The target was Tetratricopeptide TPR_4, from the Bacteroidota/Chlorobiota group.

Target sequence: MDRLEQLLQFYREDPDDAFTRFALAQEYWKRGEVAQALHFFEELVRDHPDYVGTYYHLARLYRELGRTEDAVRTYRQGIEVARRVGDVKSLAELQDALMALELGEA

Starting minibinder sequence: MSREELLREARAIAREAEEAREALRRSGRRPFSRRERRRAERLFARAMRVLARLGWGEDYSYAFGSRRQADRMLRRLRRFLERVIAAEEAQ

The two are predicted to dock like this:
């Protein structure tokens, strides 16, 4: 069975599972299905705002779409969440990514 | 690592996650210890690496700020691993 089909089956069985939604977003992105990838990442931010992994990847997707202001906003959201939940590694990664974006635009 | 080795590791991680969750629940009113946090973080990191190598996500790590957060995340992780294992074994 195709990986996307397997993930869609997981999703049908447990639609609110953050791991499944995250894996779906990444699989769609890998296949170039950008609208679907964006849908699932944005859904994760709405329904699982403390799932820190979402923000790094969603901001990267916004960057690839040329939506720089959305990417900056998303990195900043992720930084605030990572700090609140004590995720030091994600905090560092998000801060580095935001800095690189701001410097690369210069 | 071979696919069989990755699945064996995924099963071990799922079992260890449930054991860690039981230990977290038994700690009750005690402060969330450094040892409890590191155990949960190591399990999460190991799981993410296995899942990435099996093609079910990308590798990343997570730090846990509370016993409740660790318990919830390990529960969700265990369930996802079990579903991945079942899907891989059905092939």
């Amino acid at each position: 069975m195709d990986r996307l089909e397997q993930l869609l089956q997981f999703y049908r069985e447990d639609p609110d599972d953050a791991f499944t939604r995250f894996a779906l977003a990444q699989e769609y992105w890998k296949r170039g299905e950008v609208a679907q990838a964006l849908h699932f990442f944005e859904e994760l931010v709405r329904d699982h705002p403390d799932y820190v992994g979402t923000y790094y990847h969603l901001a990267r997707l916004y960057r690839e779409l040329g939506r720089t202001e959305d990417a900056v906003r998303t990195y900043r959201q992720g930084i605030e969440v990572a700090r609140r939940v004590g995720d030091v590694k994600s905090l560092a990664e998000l801060q580095d990514a935001l800095m690189a974006l701001e410097l690369g635009e210069a | 690592m071979s696919r069989e080795e990755l699945l064996r590791e995924a099963r071990a991680i799922a079992r260890e996650a449930e054991e860690a969750r039981e230990a977290l629940r038994r700690s009750g009113r005690r402060p969330f210890s450094r040892r409890e946090r590191r155990r949960a973080e190591r399990l999460f990191a190991r799981a993410m690496r296995v899942l990435a190598r099996l093609g079910w996500g990308e590798d990343y790590s997570y730090a846990f700020g509370s016993r409740r957060q660790a318990d919830r995340m390990l529960r969700r992780l265990r369930r996802f691993l079990e579903r991945v294992i079942a899907a891989e074994e059905a092939q």

Nothing here was measured; every structure and outcome is a computed prediction.

## Mutant 1: Gly65 and Arg83

With serine in place of the binder's Gly65 and lysine in place of Arg83, the modelled complex seemed more tightly bound. In the binder's loop, Ser65 rested against target Val85, replacing a backbone hydrogen bond. On helix 3, Lys83 stayed against target Phe10 but lost arginine's bonds to that residue's backbone and to target Glu13. Binder Glu58 newly reached target His57, though these contacts hardly explained the gain. This mutant became the reference.

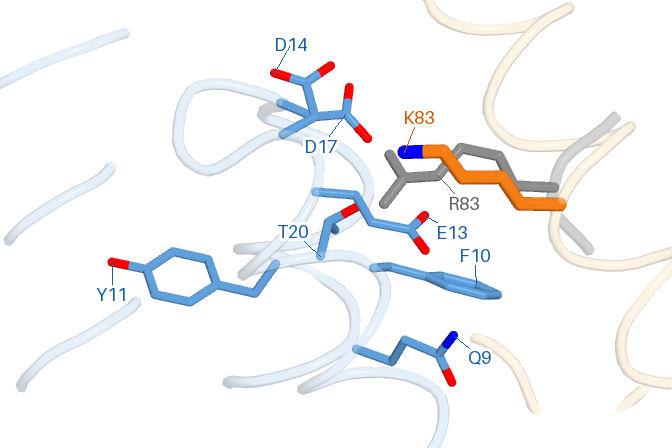
Lysine (orange) in place of binder Arg83 (gray), with target residues including Phe10, Glu13 and Asp14 in blue. Only one of the repeated predictions is pictured each time, with dashes for its possible hydrogen bonds; the discussion ignores those that don't recur across predictions.

## Mutant 2: Phe44, Tyr60, Lys83 and Val84

Versus the reference, a binder with tryptophan in place of Phe44, phenylalanine in place of Tyr60, glutamate in place of Lys83 and methionine in place of Val84 was predicted to bind far worse. It could not be placed reliably. Glu83 may have been repelled by target Glu13 and Asp14, but no change was isolated.

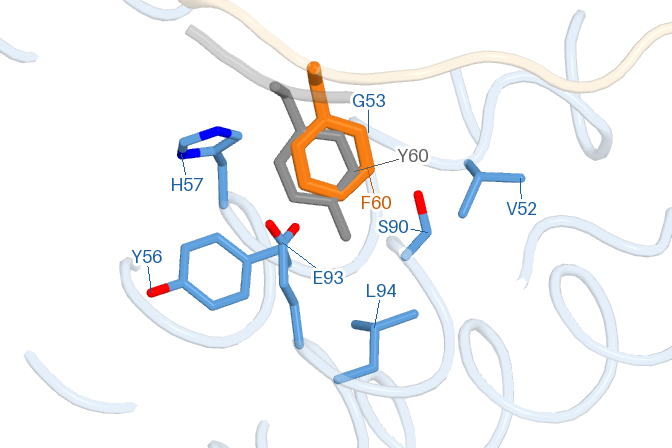
Phenylalanine in place of binder Tyr60, with target Val52, Gly53, Tyr56 and Ser90.

## Mutant 3: Tyr60 and Ser61

Giving the binder leucine in place of Tyr60 and isoleucine in place of Ser61 brought a predicted loss of binding. The tyrosine had covered target Val52, Gly53, Tyr56 and Ser90, whereas leucine lay against Phe22 and Gly53. Ile61 lost serine's contact with target Lys89, and binder Ala63 lost its backbone hydrogen bond to target Asp87, suggesting a less well seated loop.

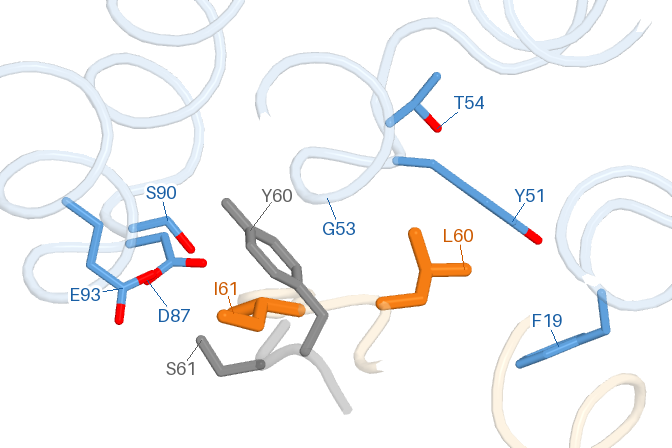
Leucine in place of binder Tyr60 and isoleucine in place of Ser61, with the old binder overlaid on the new pose beside target Gly53, Asp87 and Ser90.

## Mutant 4: Trp56, Tyr60, Tyr62 and Arg76

With tyrosine in place of Trp56, phenylalanine in place of Tyr60, serine in place of Tyr62 and glycine in place of Arg76, the modelled complex seemed about as tightly bound. Ser62 let go of target Asp50 and Tyr51, and Gly76 gave up a salt bridge to target Asp17. New contacts may have compensated, including binder Phe44 and Phe60 against target Tyr51 and a salt bridge from binder Lys83 to target Asp14. The changes were not kept.

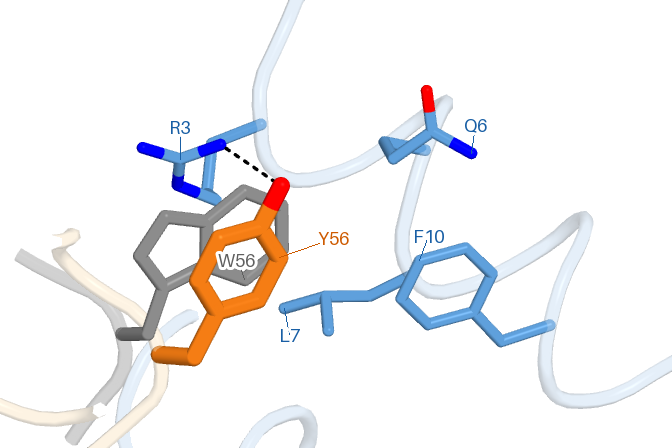
Tyrosine in place of binder Trp56, with target Arg3, Gln6, Leu7 and Phe10.

## Mutant 5: Trp56 and Ala63

Against the reference, tyrosine in place of Trp56 and leucine in place of Ala63 gave weaker predicted binding. Tryptophan had spanned target Arg3, Gln6, Leu7 and Phe10; the smaller ring hydrogen-bonded to Arg3 but missed Gln6. Leu63 touched target Asp87 without alanine's backbone hydrogen bond. Either loss could have mattered.

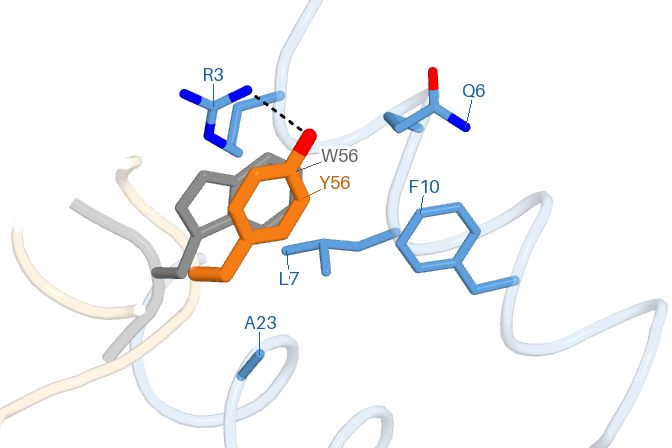
Tyrosine in place of binder Trp56, with target Arg3, Gln6, Leu7, Phe10 and Ala23.

## Mutant 6: Ala63, Ser65, Arg76 and Leu77

When the binder took on leucine in place of Ala63, methionine in place of Ser65, serine in place of Arg76 and proline in place of Leu77, predicted binding fell sharply. The salt bridge to target Asp17 became a hydrogen bond, and binder Met73 left target Phe19 and Tyr51. Pro77 still touched Phe19, but proline lacks a backbone amide hydrogen and may have distorted helix 3.

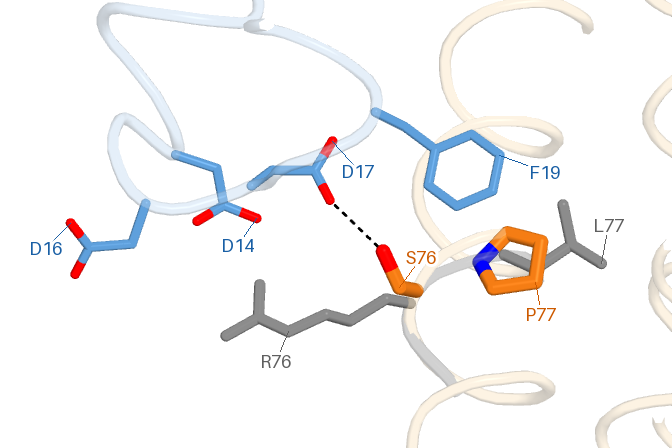
Serine in place of binder Arg76 and proline in place of Leu77, with target Asp17 and Phe19.

## Mutant 7: Leu77 and Lys83

With valine in place of Leu77 and leucine in place of Lys83, the computed complex seemed far more loosely bound. The new residues still met target Phe19 and Phe10, respectively, but binder Met73 left Phe19 and the loop lost its hydrogen bond to target Asp87. Valine's modest helix propensity and the removal of a positive charge near target acids were both plausible causes.

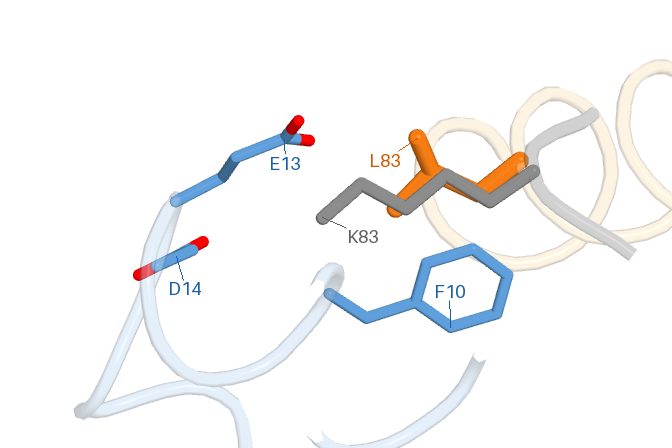
Leucine in place of binder Lys83, with target Phe10, Glu13 and Asp14.

## Mutant 8: Arg37, Tyr60, Phe80 and Glu88

Compared with the reference, a binder with proline in place of Arg37, aspartate in place of Tyr60, leucine in place of Phe80 and lysine in place of Glu88 was expected to bind far worse. No dependable structure emerged. Phe80 had nestled among target Phe10, Phe19 and Thr20, and Glu88 had paired with target Arg3, so reduced packing and charge repulsion may have contributed.

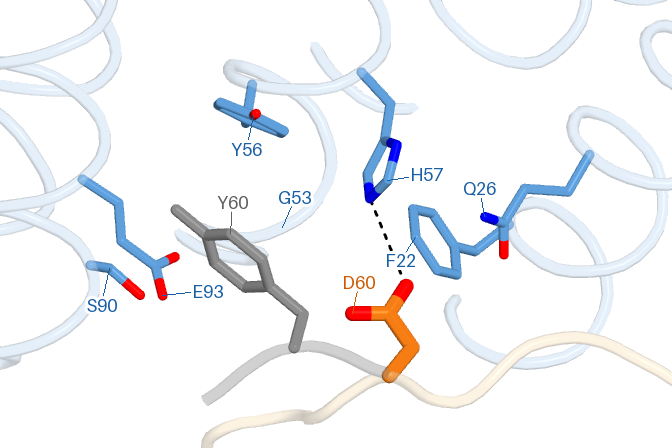
Aspartate in place of binder Tyr60, with target Gly53, Tyr56, Ser90 and Glu93.

## Mutant 9: Ser65, Gln69, Arg76 and Leu77

Putting aspartate in place of Ser65, valine in place of Gln69, tyrosine in place of Arg76 and aspartate in place of Leu77 produced a large predicted loss of binding. The binder's position became uncertain. Leu77 had lain against target Phe19, where burying a carboxylate would probably be costly, and tyrosine could not reproduce arginine's salt bridge to target Asp17.

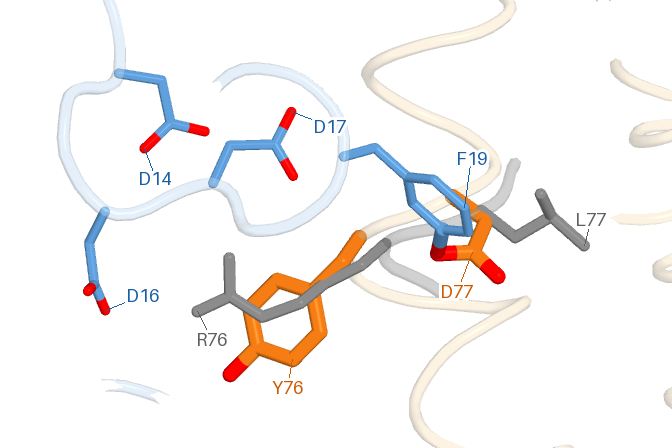
Tyrosine in place of binder Arg76 and aspartate in place of Leu77, with target Asp17 and Phe19.

## Mutant 10: Phe44, Trp56, Leu77 and Lys83

With tryptophan in place of Phe44, phenylalanine in place of Trp56, lysine in place of Leu77 and phenylalanine in place of Lys83, the predicted complex seemed looser. Trp44 shifted from target Phe19 to Tyr51, Lys77 only grazed Phe19, and Phe56 missed target Gln6 and Phe10. Binder Phe83 touched both of those, apparently without making up the difference.

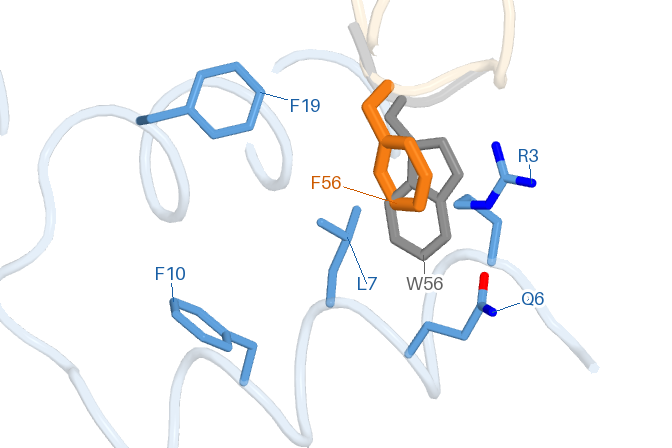
Phenylalanine in place of binder Trp56, with target Arg3, Leu7, Phe10 and Phe19.

## Mutant 11: Gly55, Arg76, Leu77 and Phe80

Versus the reference, alanine in place of Gly55, phenylalanine in place of Arg76, glutamate in place of Leu77 and leucine in place of Phe80 gave far worse predicted binding. The model settled on no clear arrangement. Arg76, Leu77 and Phe80 had all surrounded target Phe19, so the changes probably disrupted that enclosure, again placing an acid by the ring.

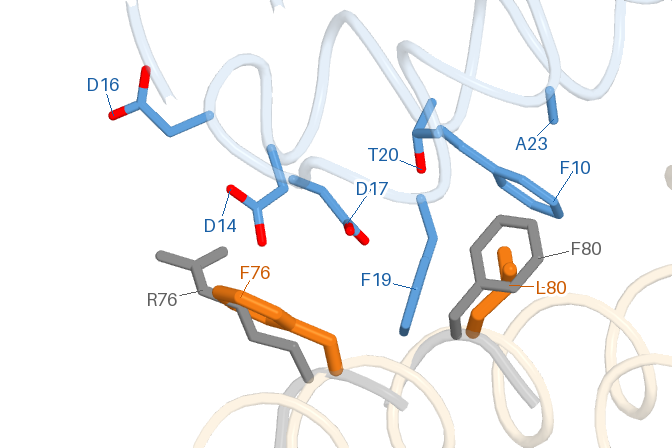
Leucine in place of binder Phe80 and phenylalanine in place of Arg76, with target Phe10, Asp17 and Phe19.

## Mutant 12: Leu54, Ser65, Leu77 and Arg79

Giving the binder glutamate in place of Leu54, aspartate in place of Ser65, methionine in place of Leu77 and phenylalanine in place of Arg79 caused a steep drop in computed binding. The new contacts could not be trusted. Adding acids while removing an arginine near target Asp14 may have suited this acidic surface poorly; methionine at least kept position 77 hydrophobic.

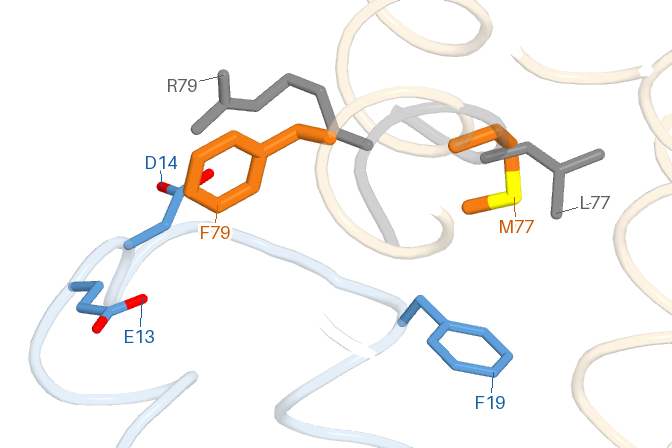
Phenylalanine in place of binder Arg79 and methionine in place of Leu77, with target Glu13, Asp14 and Phe19.

## Mutant 13: Trp56, Tyr62, Ala87 and Gln91

With phenylalanine in place of Trp56, arginine in place of Tyr62, leucine in place of Ala87 and glutamate in place of Gln91, the modelled complex seemed less tightly bound. Phe56 again fell short of target Gln6 and Phe10. Arg62 kept the hydrogen bond to the backbone of target Asp50 but lost the packing on Asp50 and Tyr51, suggesting that aromatic surface mattered at either position or both.

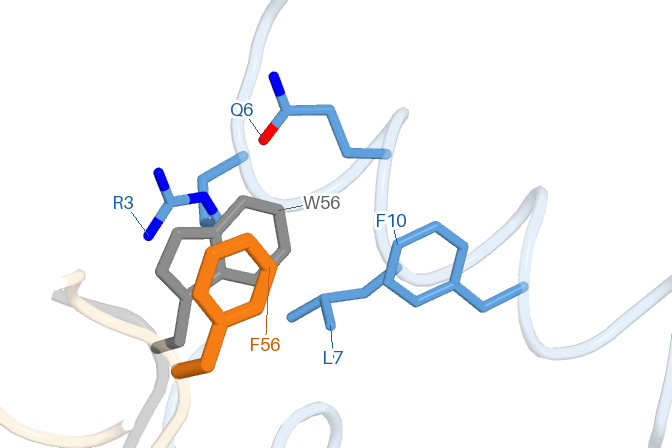
Phenylalanine in place of binder Trp56, with target Arg3, Gln6, Leu7 and Phe10.

## Mutant 14: Trp56, Ser61, Tyr62 and Gln91

Relative to the reference, a binder with tyrosine in place of Trp56, lysine in place of Ser61, asparagine in place of Tyr62 and leucine in place of Gln91 was predicted to bind much worse. Asn62 abandoned target Asp50 and Tyr51, and Leu91 lost a hydrogen bond to target Gln6. Lys61 lay against target Lys89, possibly adding repulsion.

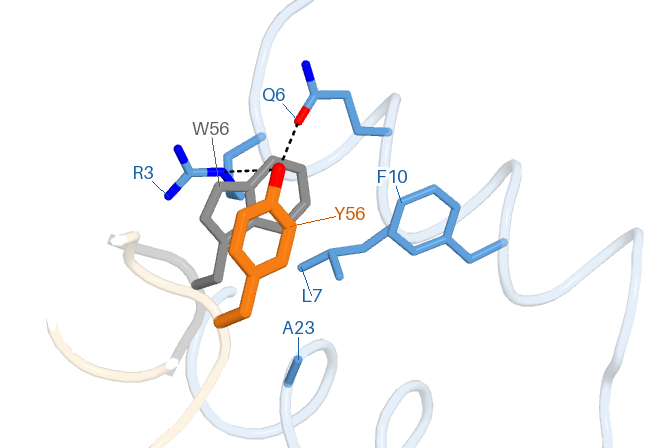
Tyrosine in place of binder Trp56, with target Arg3, Gln6, Leu7 and Phe10.

## Mutant 15: Arg37, Phe44, Met48 and Gln91

When the binder took on glycine in place of Arg37, histidine in place of Phe44, isoleucine in place of Met48 and lysine in place of Gln91, predicted binding weakened. On helix 2, position 37 still made no lasting contact, while His44 and Ile48 stayed on target Phe19, perhaps covering it less well. Lys91 traded the hydrogen bond to target Gln6 for a position near the like-charged target Arg3.

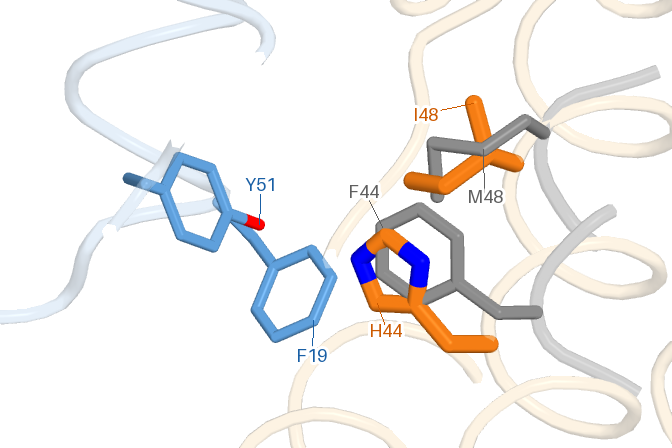
Histidine in place of binder Phe44 and isoleucine in place of Met48, with target Phe19 and Tyr51.

## Mutant 16: Leu54, Tyr60, Ala63 and Arg76

With aspartate in place of Leu54, asparagine in place of Tyr60, arginine in place of Ala63 and histidine in place of Arg76, the computed complex seemed more loosely bound. Asn60 touched target Phe22 and hydrogen-bonded to target His57 but surrendered tyrosine's broad packing. The backbone bond to target Asp87 and the salt bridge to target Asp17 also disappeared, and the losses apparently outweighed the gains.

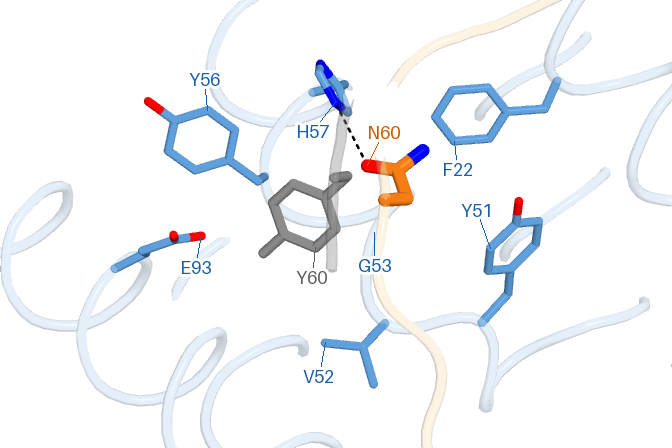
Asparagine in place of binder Tyr60, with target Phe22, Gly53, Tyr56 and His57.

## Mutant 17: Leu54 and Tyr62

Against the reference, glutamate in place of Leu54 and leucine in place of Tyr62 gave worse predicted binding. Position 54 held target Arg3 through its backbone, and that bond survived. Leu62 touched target Val52 but lost tyrosine's hydrogen bond and packing at target Asp50 and Tyr51, making it the likelier cause.

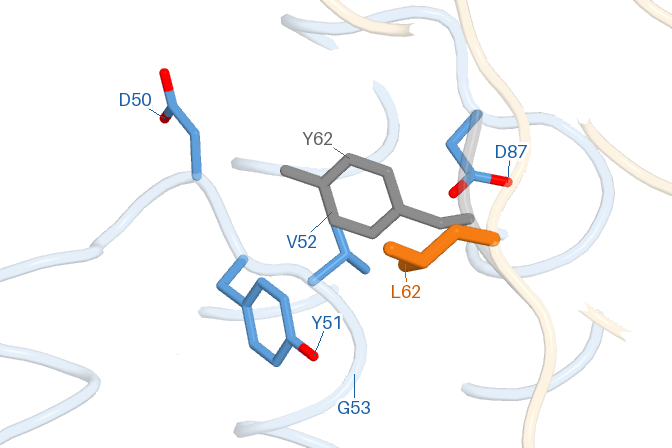
Leucine in place of binder Tyr62, with target Asp50, Tyr51 and Val52.

## Mutant 18: Tyr60, Ser61, Ala63 and Leu77

Putting leucine in place of Tyr60, isoleucine in place of Ser61, serine in place of Ala63 and methionine in place of Leu77 improved predicted binding. Ser63, small but polar, kept the backbone bond to target Asp87 and added hydrogen bonds to Asp87 and the backbone of target Val88 and Lys89. Leu60 lay across target Gly53, Tyr56, Ser90 and Glu93, Ile61 made only glancing contact, and Met77 stayed on target Phe19. Binder Asp59 newly engaged target Phe22 and Tyr51, while binder Tyr62 moved its hydrogen bond to the backbone of target Gly53.

Leu60 and Ile61 had fared worse on their own in mutant 3, so Ser63, Met77 or both made the difference, with the contacts pointing toward serine. This mutant became the reference.

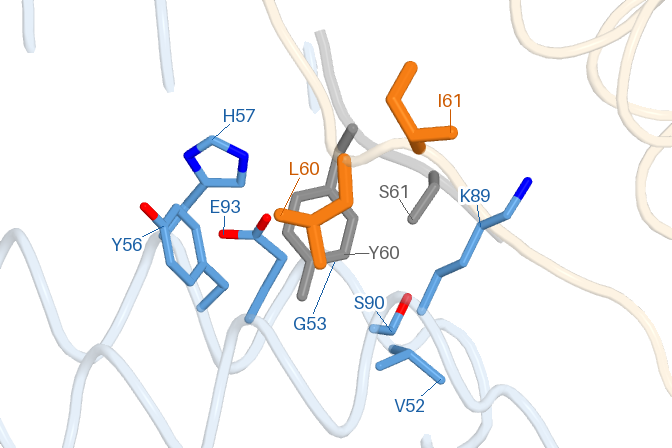
Leucine in place of binder Tyr60 and isoleucine in place of Ser61, with target Gly53, Tyr56, Lys89, Ser90 and Glu93.

## Mutant 19: Ser33 and Tyr62

With threonine in place of Ser33 and glutamate in place of Tyr62, the modelled complex seemed far more loosely bound. Position 33 had no consistent target contact before or after. Glu62 lost tyrosine's hold on target Tyr51, Val52 and Gly53 and brought a negative charge near target Asp87. Binder Asp59 also released target Phe22 and Tyr51, so the glutamate probably unsettled the loop.

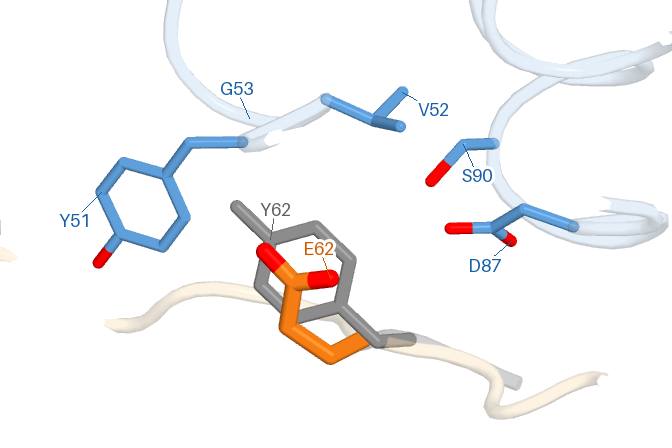
Glutamate in place of binder Tyr62, with target Tyr51, Val52, Gly53 and Asp87.

## What the predictions favored

The best design was mutant 18, predicted to bind far better than the start, with a confidently modelled interface. It carried Ser65 and Lys83 from mutant 1, plus Leu60, Ile61, Ser63 and Met77.

Final sequence: MSREELLREARAIAREAEEAREALRRSGRRPFSRRERRRAERLFARAMRVLARLGWGEDLIYSFSSRRQADRMLRRMRRFLEKVIAAEEAQ

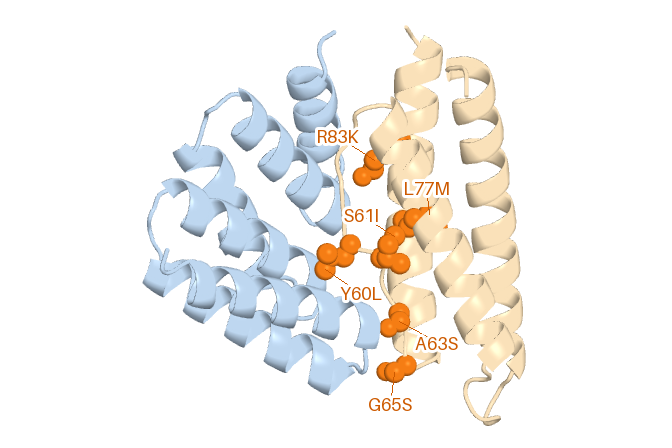
The whole final complex, with the target pale blue, the binder pale orange and side chains that differ from the start as orange spheres.

Because changes always came in groups, preferences at single positions remained inferences. The predictions favored hydrophobic cover for target Phe10 and Phe19, supplied by the binder's broad Trp56, its aromatic Phe44 and Phe80, and leucine or methionine at 77. Complementary charges bordered this patch in the final model: binder Arg79 and Lys83 met target Asp14, Lys83 also met target Asp17, and binder Glu88 and Glu41 paired with target Arg3 and Lys89, respectively.

In the binder's loop, the predictions favored tyrosine at 62 for both packing and hydrogen bonding, and small serines at 63 and 65 along the target's Val85 to Lys89 stretch. Position 60 suited tyrosine, or leucine when Ser63 and Met77 accompanied it. The binder changes to avoid, judging by the mutants with weaker predicted binding, were smaller rings at 56, a charge, proline or valine at 77, and like charges facing the target, particularly an acid at 62 beside target Asp87.